# Antibody Fv swaps against a Bacillaceae DUF1798 protein

The target was a DUF1798 domain-containing protein from Bacillaceae.

Target sequence: MELITSSKELLTLLEECMERFNKHEVKPEKTEEYFFNQVKPSFERATTSIQIWKPLANDWIIKNKPKYIHVTQLDSTIEHIEQVVLQSFYRDINRQRFYNLHHSVEYVVESILDEMESED

Starting Fv, numbered sequentially along each chain: VH: EVQLVESGGGLVQPGGSLRLSCAASGFTFSFPDLNWVRQAPGKGLEWVSWIGPFGDITYYADSVKGRFTISRDNAKNSLSLQMNSLRDEDTAVYYCARDFKKGQRGGMDVWGQGTTVTVSS VL: DIQMTQSPSSVSASVGDRVTITCRASQGISKYLAWYQQKPGKAPKFLIYAASKLYSGVPSRFSGSGSGTDFTLTISSLQPEDFATYYCLQTYSEADTFGGGTKVEIK

Backbone model:
Amino acid sequence: MELITSSKELLTLLEECMERFNKHEVKPEKTEEYFFNQVKPSFERATTSIQIWKPLANDWIIKNKPKYIHVTQLDSTIEHIEQVVLQSFYRDINRQRFYNLHHSVEYVVESILDEMESED
Amino acid sequence: EVQLVESGGGLVQPGGSLRLSCAASGFTFSFPDLNWVRQAPGKGLEWVSWIGPFGDITYYADSVKGRFTISRDNAKNSLSLQMNSLRDEDTAVYYCARDFKKGQRGGMDVWGQGTTVTVSS
Amino acid sequence: DIQMTQSPSSVSASVGDRVTITCRASQGISKYLAWYQQKPGKAPKFLIYAASKLYSGVPSRFSGSGSGTDFTLTISSLQPEDFATYYCLQTYSEADTFGGGTKVEIK
């Protein structure tokens, strides 16, 4: 249950990042005000979600040994979440790179959810 | 239109090597898991190999482990199968196939038309 | 590797007949079974996934059932275009395995 809830929270966060990335017409200026008022609160929400999700995902993967994902992918997934959050605000990477990072997180998180929801 | 097109098949002697390629169009290549499946003349289907979207996780059928290497280059939209130490029993039509992502472990929804590998002396 | 045993190896039937094909796994595979249709000289076509879910565009006369080790593909009213070889595929383990195939011949 807690893994399902935290996984869905991460997917919600990713969706918000995608919408934000797609709304930017021009790269925002990297000001102190933009960082403290917008970037930092979203990044802290992401790190809080990761702190809840990572140990739950780790334990579930070790126990259930899912076919398509391995525990070794968790550190890179977390790194990619952080990049997706930052780049949704700053757009220092092109659209294809952003999409690839976003997909890499979705693949792992959705694989966990699909496996859990299909077990009856 | 979603398409997969294999190439690189041909005639090769036992012990030889061959590299198959699969070109994709009509979808974002970097997103799905990808497979190779083969079919010997007059025989059934045999799954050969699988690779995840990032290229870091791979699986192989026991019959090909240590001899075949699956790889992908997402920058070039290219899936490859390097086949070494080929044997007569590797003679087959080789298909590339895309995993069906709806539902974990769904199978393969899009297939190419295949490329023929013939291993003969 | 998980072995998949298909039966029968072939069946001869008339248009309109109900055709049933079975697939047995050597161990439990939950519902992680797919069905494929293959015509001579063509790549396989995806029919059914997760044992019973129909892939988009597949005619409703095709249905699948089963869980665990025993699975069935049913064609409720055989049509001339259904002449083909049918394969099951287990997708439970890291090494996917196909059944041996069932050839459906139209009388």
């Amino acid at each position: 249950m807690e893994l399902i809830t935290s996984s869905k929270e991460l997917l919600t966060l990713l969706e918000e990042c995608m919408e934000r990335f797609n709304k930017h017409e021009v790269k925002p200026e990297k000001t102190e005000e933009y960082f403290f008022n917008q970037v930092k609160p979203s990044f802290e929400r992401a790190t809080t979600s990761i702190q809840i999700w990572k140990p739950l995902a780790n334990d579930w993967i070790i126990k259930n040994k899912p076919k398509y994902i391995h525990v070794t992918q968790l550190d890179s997934t977390i790194e990619h979440i952080e990049q997706v959050v930052l780049q949704s605000f700053y757009r220092d990477i092109n659209r294809q790179r952003f999409y690839n990072l976003h997909h890499s997180v979705e693949y792992v998180v959705e694989s966990i959810l699909d496996e859990m929801e299909s077990e009856d | 239109e979603v398409q997969l097109v294999e190439s690189g098949g041909g005639l090769v002697q036992p012990g030889g090597s061959l590299r198959l390629s699969c070109a994709a169009s009509g979808f974002t290549f970097s997103f799905p898991d990808l497979n190779w499946v083969r079919q010997a003349p007059g025989k059934g289907l045999e799954w050969v190999s699988w690779i995840g979207p990032f290229g870091d996780i791979t699986y192989y059928a026991d019959s090909v482990k240590g001899r075949f290497t699956i790889s992908r280059d997402n920058a070039k939209n290219s899936l490859s199968l390097q086949m070494n130490s080929l044997r007569d029993e590797d003679t087959a039509v080789y298909y590339c196939a895309r995993d069906f992502k709806k539902g974990q472990r769904g199978g393969m929804d899009v297939w190419g038309q295949g490329t023929t590998v013939t291993v003969s002396s | 590797d998980i072995q998949m045993t298909q039966s029968p190896s072939s069946v001869s039937a008339s248009v309109g007949d109900r055709v049933t094909i079975t697939c047995r796994a050597s161990q439990g595979i939950s519902k992680y079974l797919a069905w494929y249709q293959q015509k001579p000289g063509k790549a396989p076509k995806f029919l059914i996934y997760a044992a019973s879910k129909l892939y988009s565009g597949v005619p409703s006369r095709f249905s699948g059932s089963g869980s665990g080790t025993d699975f069935t593909l049913t064609i409720s009213s055989l049509q001339p275009e259904d002449f083909a070889t049918y394969y099951c595929l287990q997708t439970y383990s890291e090494a996917d395995t196909f059944g041996g195939g069932t050839k459906v011949e139209i009388k």

All structures and binding effects described here were computed predictions rather than measurements.

## Trial 1: Heavy-chain F31N

The CDR-H1 swap F31N was predicted to be tolerated, ranking about level with the starting design, which remained the parent. F31 had packed against target H103 and formed a backbone hydrogen bond with it. Asparagine kept only the bond, suggesting that the aromatic ring added little.

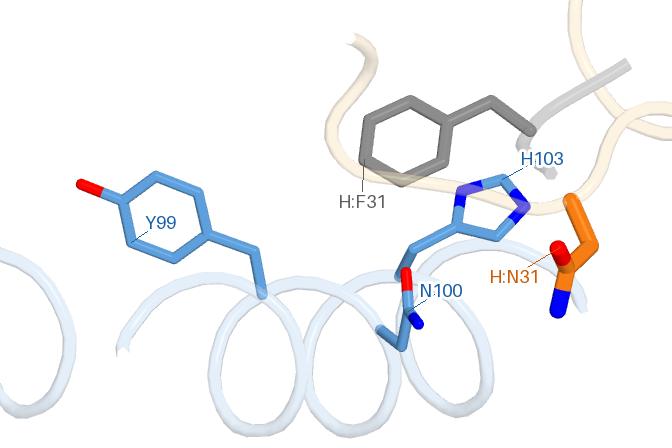
Heavy-chain F31N, with the old side chain in gray, the new one in orange, and target Y99, N100 and H103 in blue. The close-ups each come from a single predicted structure, whose polar contacts are dashed; the text goes by what most predictions agree on, which may be fewer bonds.

## Trial 2: Heavy-chain D33Y

D33Y, also in CDR-H1, ranked worse than the parent and was dropped. The aspartate had both hydrogen-bonded to target Y107 and rested against it. A bulky ring may fit poorly in the space of a short carboxylate, but the tyrosine could not be placed reliably, so this explanation is tentative.

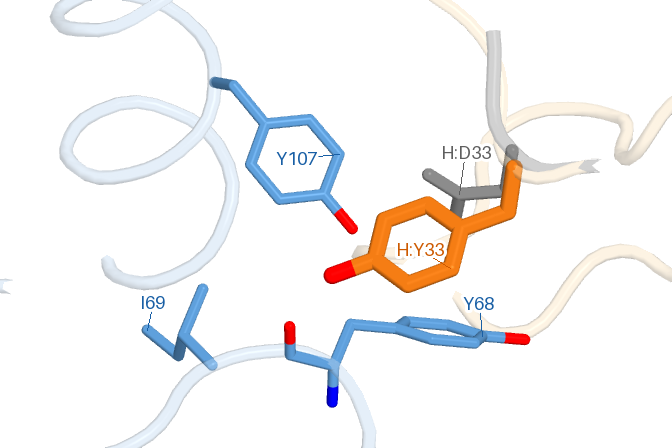
Heavy-chain D33Y laid onto the parent's pose, with target Y68, I69 and Y107.

## Trial 3: Heavy-chain I57V

With I57V in CDR-H2, the design ranked lower, and isoleucine stayed. I57 had lain against target H70 and Q73. Valine is one carbon smaller and may have reached them less well, although its modelled position was too uncertain to tell.

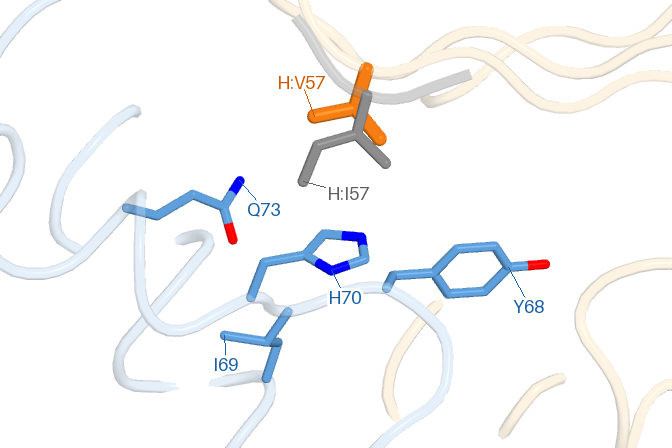
Heavy-chain I57V beside target Y68, I69, H70 and Q73.

## Trial 4: Heavy-chain D99L and Q104R

The CDR-H3 swaps D99L and Q104R together ranked far better, giving a new parent. D99 had only grazed target Y68, whereas leucine packed against it. Q104 had leaned on target D114; arginine instead lay against target K67 and E115 and formed a salt bridge with the glutamate.

Their neighbours changed roles too. Heavy-chain K101 gained packing against target Y68 and a hydrogen bond to target S111, while heavy-chain R105 gave up its contacts with target K67, Y68 and E115. The salt bridge had thus passed from one arginine to another. A nonpolar side chain suits a tyrosine ring, and a positive charge suits a glutamate, but this trial could not divide the credit.

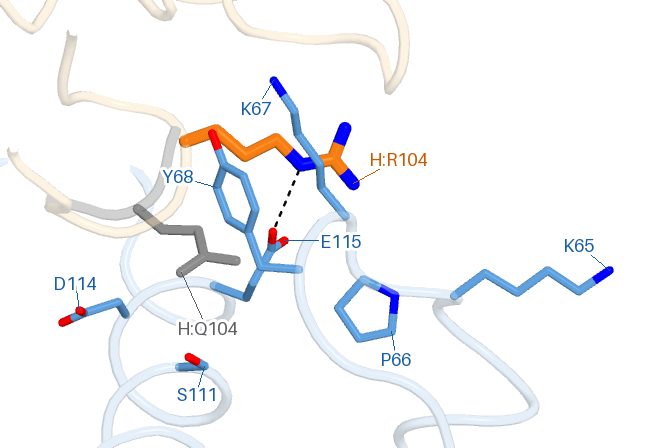
Heavy-chain Q104R among target residues including K67, Y68, D114 and E115.

## Trial 5: Light-chain T91N

T91N in CDR-L3 was predicted to be advantageous and was carried forward. Threonine and asparagine each made a backbone hydrogen bond to target K67, so the contacts did not explain the gain.

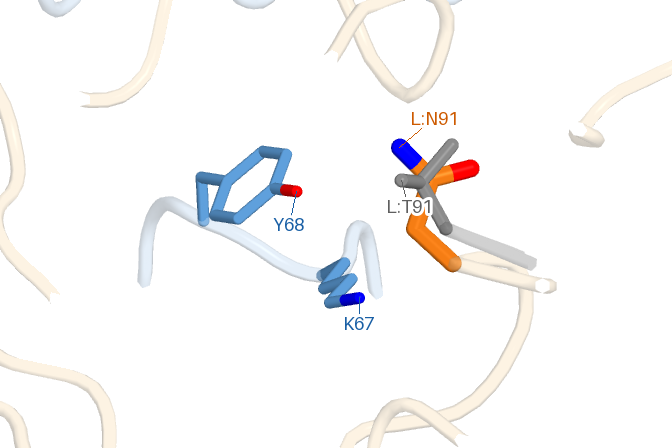
Light-chain T91N near target K67 and Y68.

## Trial 6: Heavy-chain F31Q

The CDR-H1 swap F31Q ranked far lower, and the parent was retained. Glutamine preserved both the backbone hydrogen bond and the packing with target H103. Since the similar but shorter asparagine had been tolerated without that packing, neither polarity nor loss of the ring readily accounted for the drop.

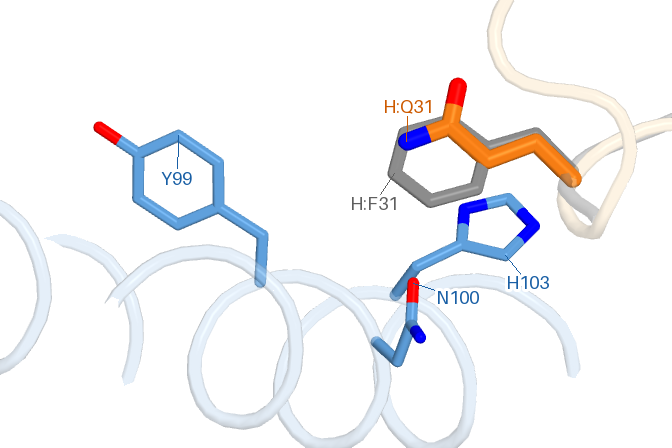
Heavy-chain F31Q with target Y99, N100 and H103.

## Trial 7: Heavy-chain W50G and K101L

Combining W50G in CDR-H2 with K101L in CDR-H3 was predicted to be severely damaging, and neither was kept. In the parent, W50 packed against target Y68, and K101 against both Y68 and Y107. Neither replacement had a dependable modelled position. Removing tryptophan's broad ring may have uncovered Y68, and branched leucine may have lacked lysine's reach, but the effects were not separated.

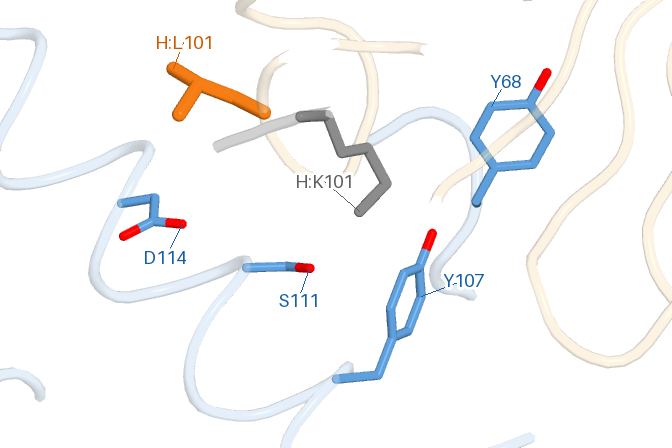
Heavy-chain K101L with target Y68, Y107, S111 and D114.

## Trial 8: Light-chain D96S

D96S in CDR-L3 ranked far worse and was discarded. The aspartate's salt bridge to target K67 became a hydrogen bond from neutral serine. Although heavy-chain R105 gained a salt bridge to target E117, this did not make up the difference, suggesting that a negative charge beside K67 mattered.

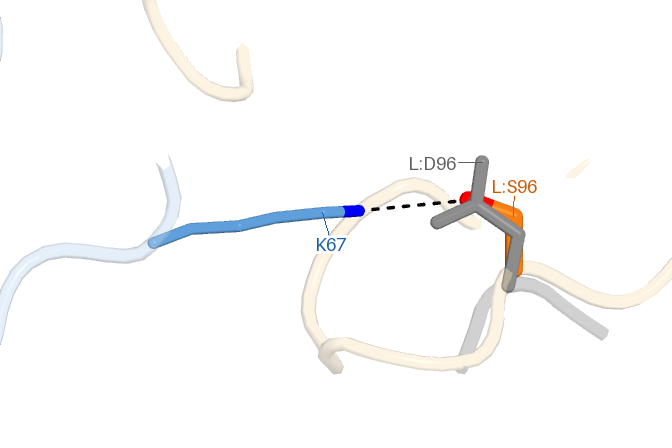
Light-chain D96S beside target K67.

## Trial 9: Heavy-chain F31P and G103K

The design carrying F31P in CDR-H1 and G103K in CDR-H3 ranked lower, leaving the parent unchanged. Proline, which has no backbone NH, still packed against target H103 but lost the hydrogen bond. G103 had brushed target Y68, D114 and E115, whereas lysine formed a salt bridge with E117. Heavy-chain F29 and F54 also gained packing against target Y99 and H103, respectively.

Adding proline and removing glycine both restrict a loop's backbone, so either swap might have cost more than the new contacts returned.

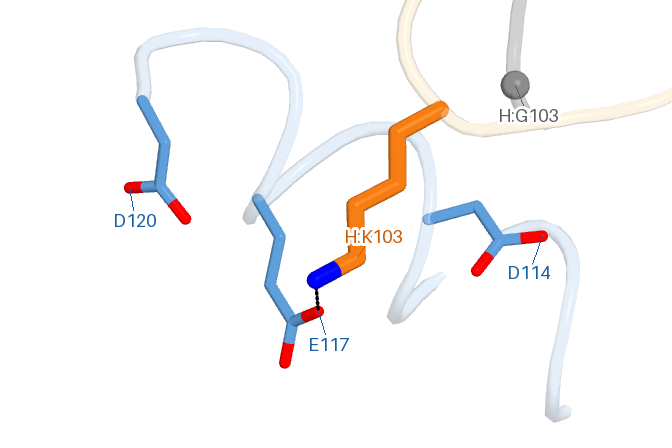
Heavy-chain G103K with target D114, E117 and D120, the parent laid onto the new pose.

## Trial 10: Heavy-chain S30T and L99D

S30T in CDR-H1, paired with L99D in CDR-H3, ranked far worse and was not adopted. Threonine lost serine's hydrogen bond to target N100 and only skimmed N100 and H103. Restoring aspartate at position 99 removed leucine's packing against target Y68, and heavy-chain K101 also left that ring. This fitted the idea that Y68 favors nonpolar cover, though the lost hydrogen bond could have contributed as well.

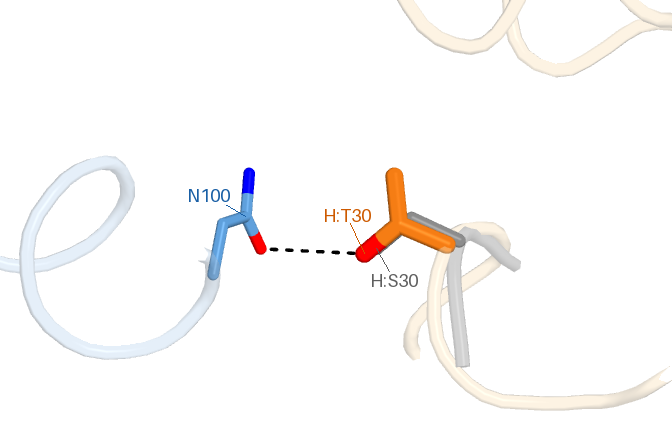
Heavy-chain S30T beside target N100.

## Trial 11: Heavy-chain G52N

G52N in CDR-H2 ranked higher, and this variant became the parent. Glycine had made no lasting target contact, while asparagine lightly touched target Q73 and Y107. It may have filled a little space or steadied the loop, but such faint contacts left the cause open.

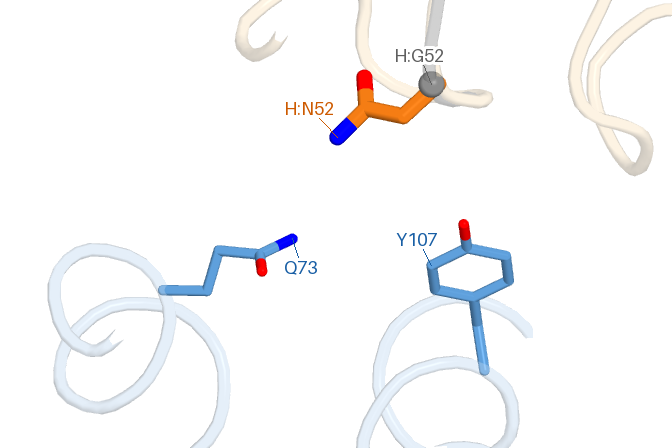
Heavy-chain G52N with target Q73 and Y107.

## Trial 12: Heavy-chain S30Q and Y59D

Together, S30Q in CDR-H1 and Y59D in CDR-H2 were predicted to be strongly damaging, so the parent stood. Glutamine preserved the hydrogen bond to target N100. Y59 had packed against target K67 and hydrogen-bonded to both its backbone and target H70; aspartate kept none of this.

Elsewhere, heavy-chain F54 gained packing against target H103, and heavy-chain R104 gained hydrogen bonds to the backbone of target N64 and K65. The lost contacts pointed toward Y59D without ruling out a cost from S30Q.

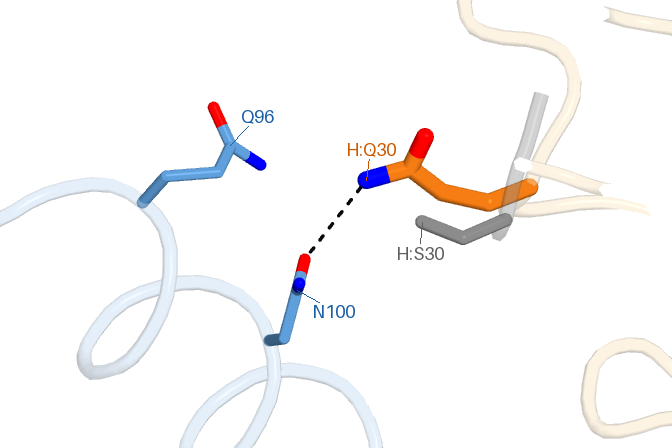
Heavy-chain S30Q near target Q96 and N100.

## Trial 13: Heavy-chain Y59P

The single CDR-H2 swap Y59P ranked far lower and was set aside. Like aspartate, proline lost the tyrosine's contacts with target K67 and H70. Heavy-chain I57 and K101 stopped packing against target Q73 and Y68, respectively, while heavy-chain D33, W50 and F54 picked up Y68, K67 and Q73, in that order. Both trials at position 59 suggested that tyrosine's combination of ring and hydroxyl suited this site, although proline may also have distorted the backbone.

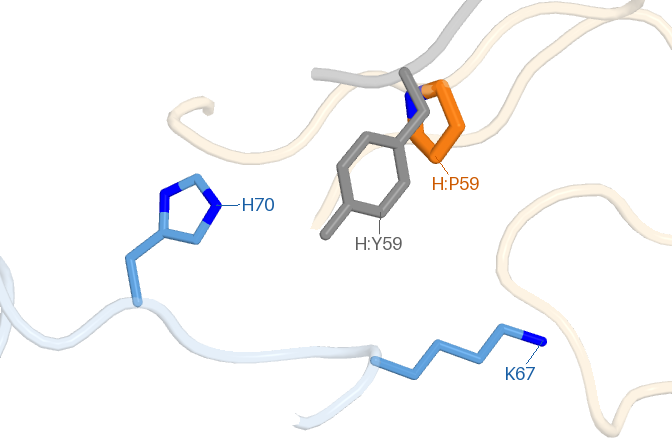
Heavy-chain Y59P with target K67 and H70.

## Trial 14: Heavy-chain D33E

D33E in CDR-H1 ranked far worse, and aspartate was retained. Glutamate kept the charge, along with the hydrogen bond and packing to target Y107. However, heavy-chain L99 and K101 lost their packing against target Y68, as did heavy-chain I57 against target Q73.

Heavy-chain K102 gained packing against target Y107 and a salt bridge to E110, and heavy-chain R105 hydrogen-bonded to the backbone of target D114. One extra methylene may have shifted the surrounding loops into a less favorable fit.

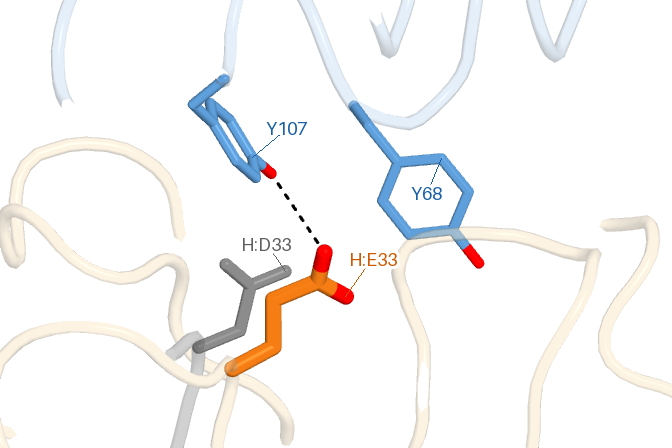
Heavy-chain D33E beside target Y68 and Y107.

## Trial 15: Light-chain Y92D

The CDR-L3 swap Y92D was predicted to be highly damaging and was not kept. Both residues made only marginal contact with target K67, so the effect was probably indirect. Heavy-chain L99 came away from target Y68, and heavy-chain K101 from both Y68 and Y107, while heavy-chain K102 again engaged target Y107 and E110. Light-chain Y92 may therefore have helped hold CDR-H3 in place.

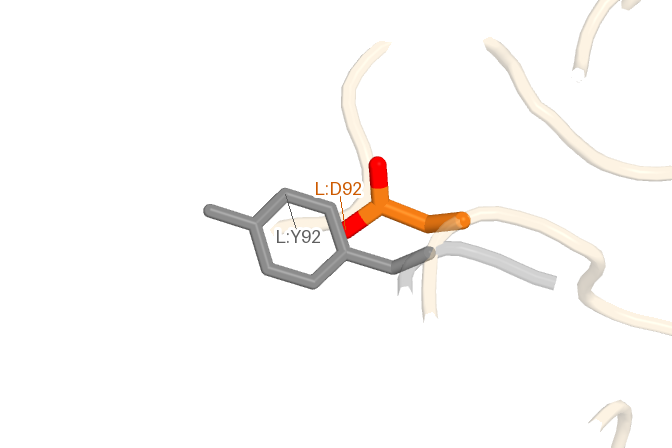
A close-up of light-chain Y92D.

## The final design

The best design overall came from trial 11 and ranked far better than the start, with a confidently predicted interface. It carried heavy-chain G52N, D99L and Q104R, plus light-chain T91N.

Final sequence: VH: EVQLVESGGGLVQPGGSLRLSCAASGFTFSFPDLNWVRQAPGKGLEWVSWINPFGDITYYADSVKGRFTISRDNAKNSLSLQMNSLRDEDTAVYYCARLFKKGRRGGMDVWGQGTTVTVSS VL: DIQMTQSPSSVSASVGDRVTITCRASQGISKYLAWYQQKPGKAPKFLIYAASKLYSGVPSRFSGSGSGTDFTLTISSLQPEDFATYYCLQNYSEADTFGGGTKVEIK

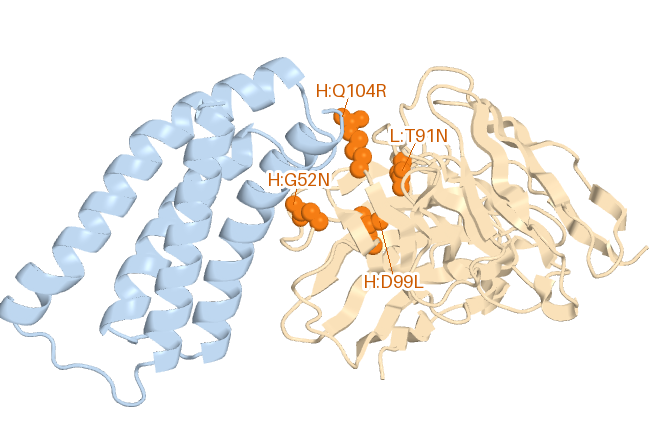
The whole final complex, with the target in pale blue, the binder in pale orange, and side chains that differ from the start as orange spheres.

## What this target wants from a binder

The predictions favored close packing around the target's Y68 and Y107. Y68 was covered by aromatic heavy-chain W50, nonpolar L99 and the long side chain of K101. Y107 met heavy-chain P53, F54 and K101, with short, acidic D33 as its hydrogen-bonding partner.

Around target K67, the favored arrangement combined a negative charge at light-chain 96 with backbone hydrogen bonds from light-chain N91 and S93. On the heavy chain, tyrosine at 59 linked target K67 to H70, and arginine at 104 paired with target E115. Isoleucine was preferred to valine at heavy-chain 57, and asparagine to glycine at 52, while serine at 30 supplied a hydrogen bond to target N100.

The predictions disfavored enlarging heavy-chain D33, replacing heavy-chain Y59 with proline, neutralizing light-chain D96, and putting aspartate at light-chain 92. Heavy-chain 31 tolerated asparagine but not glutamine. Variants that lost packing against target Y68 consistently ranked far lower, and new salt bridges to target E110 or E117 never offset the changes that came with them.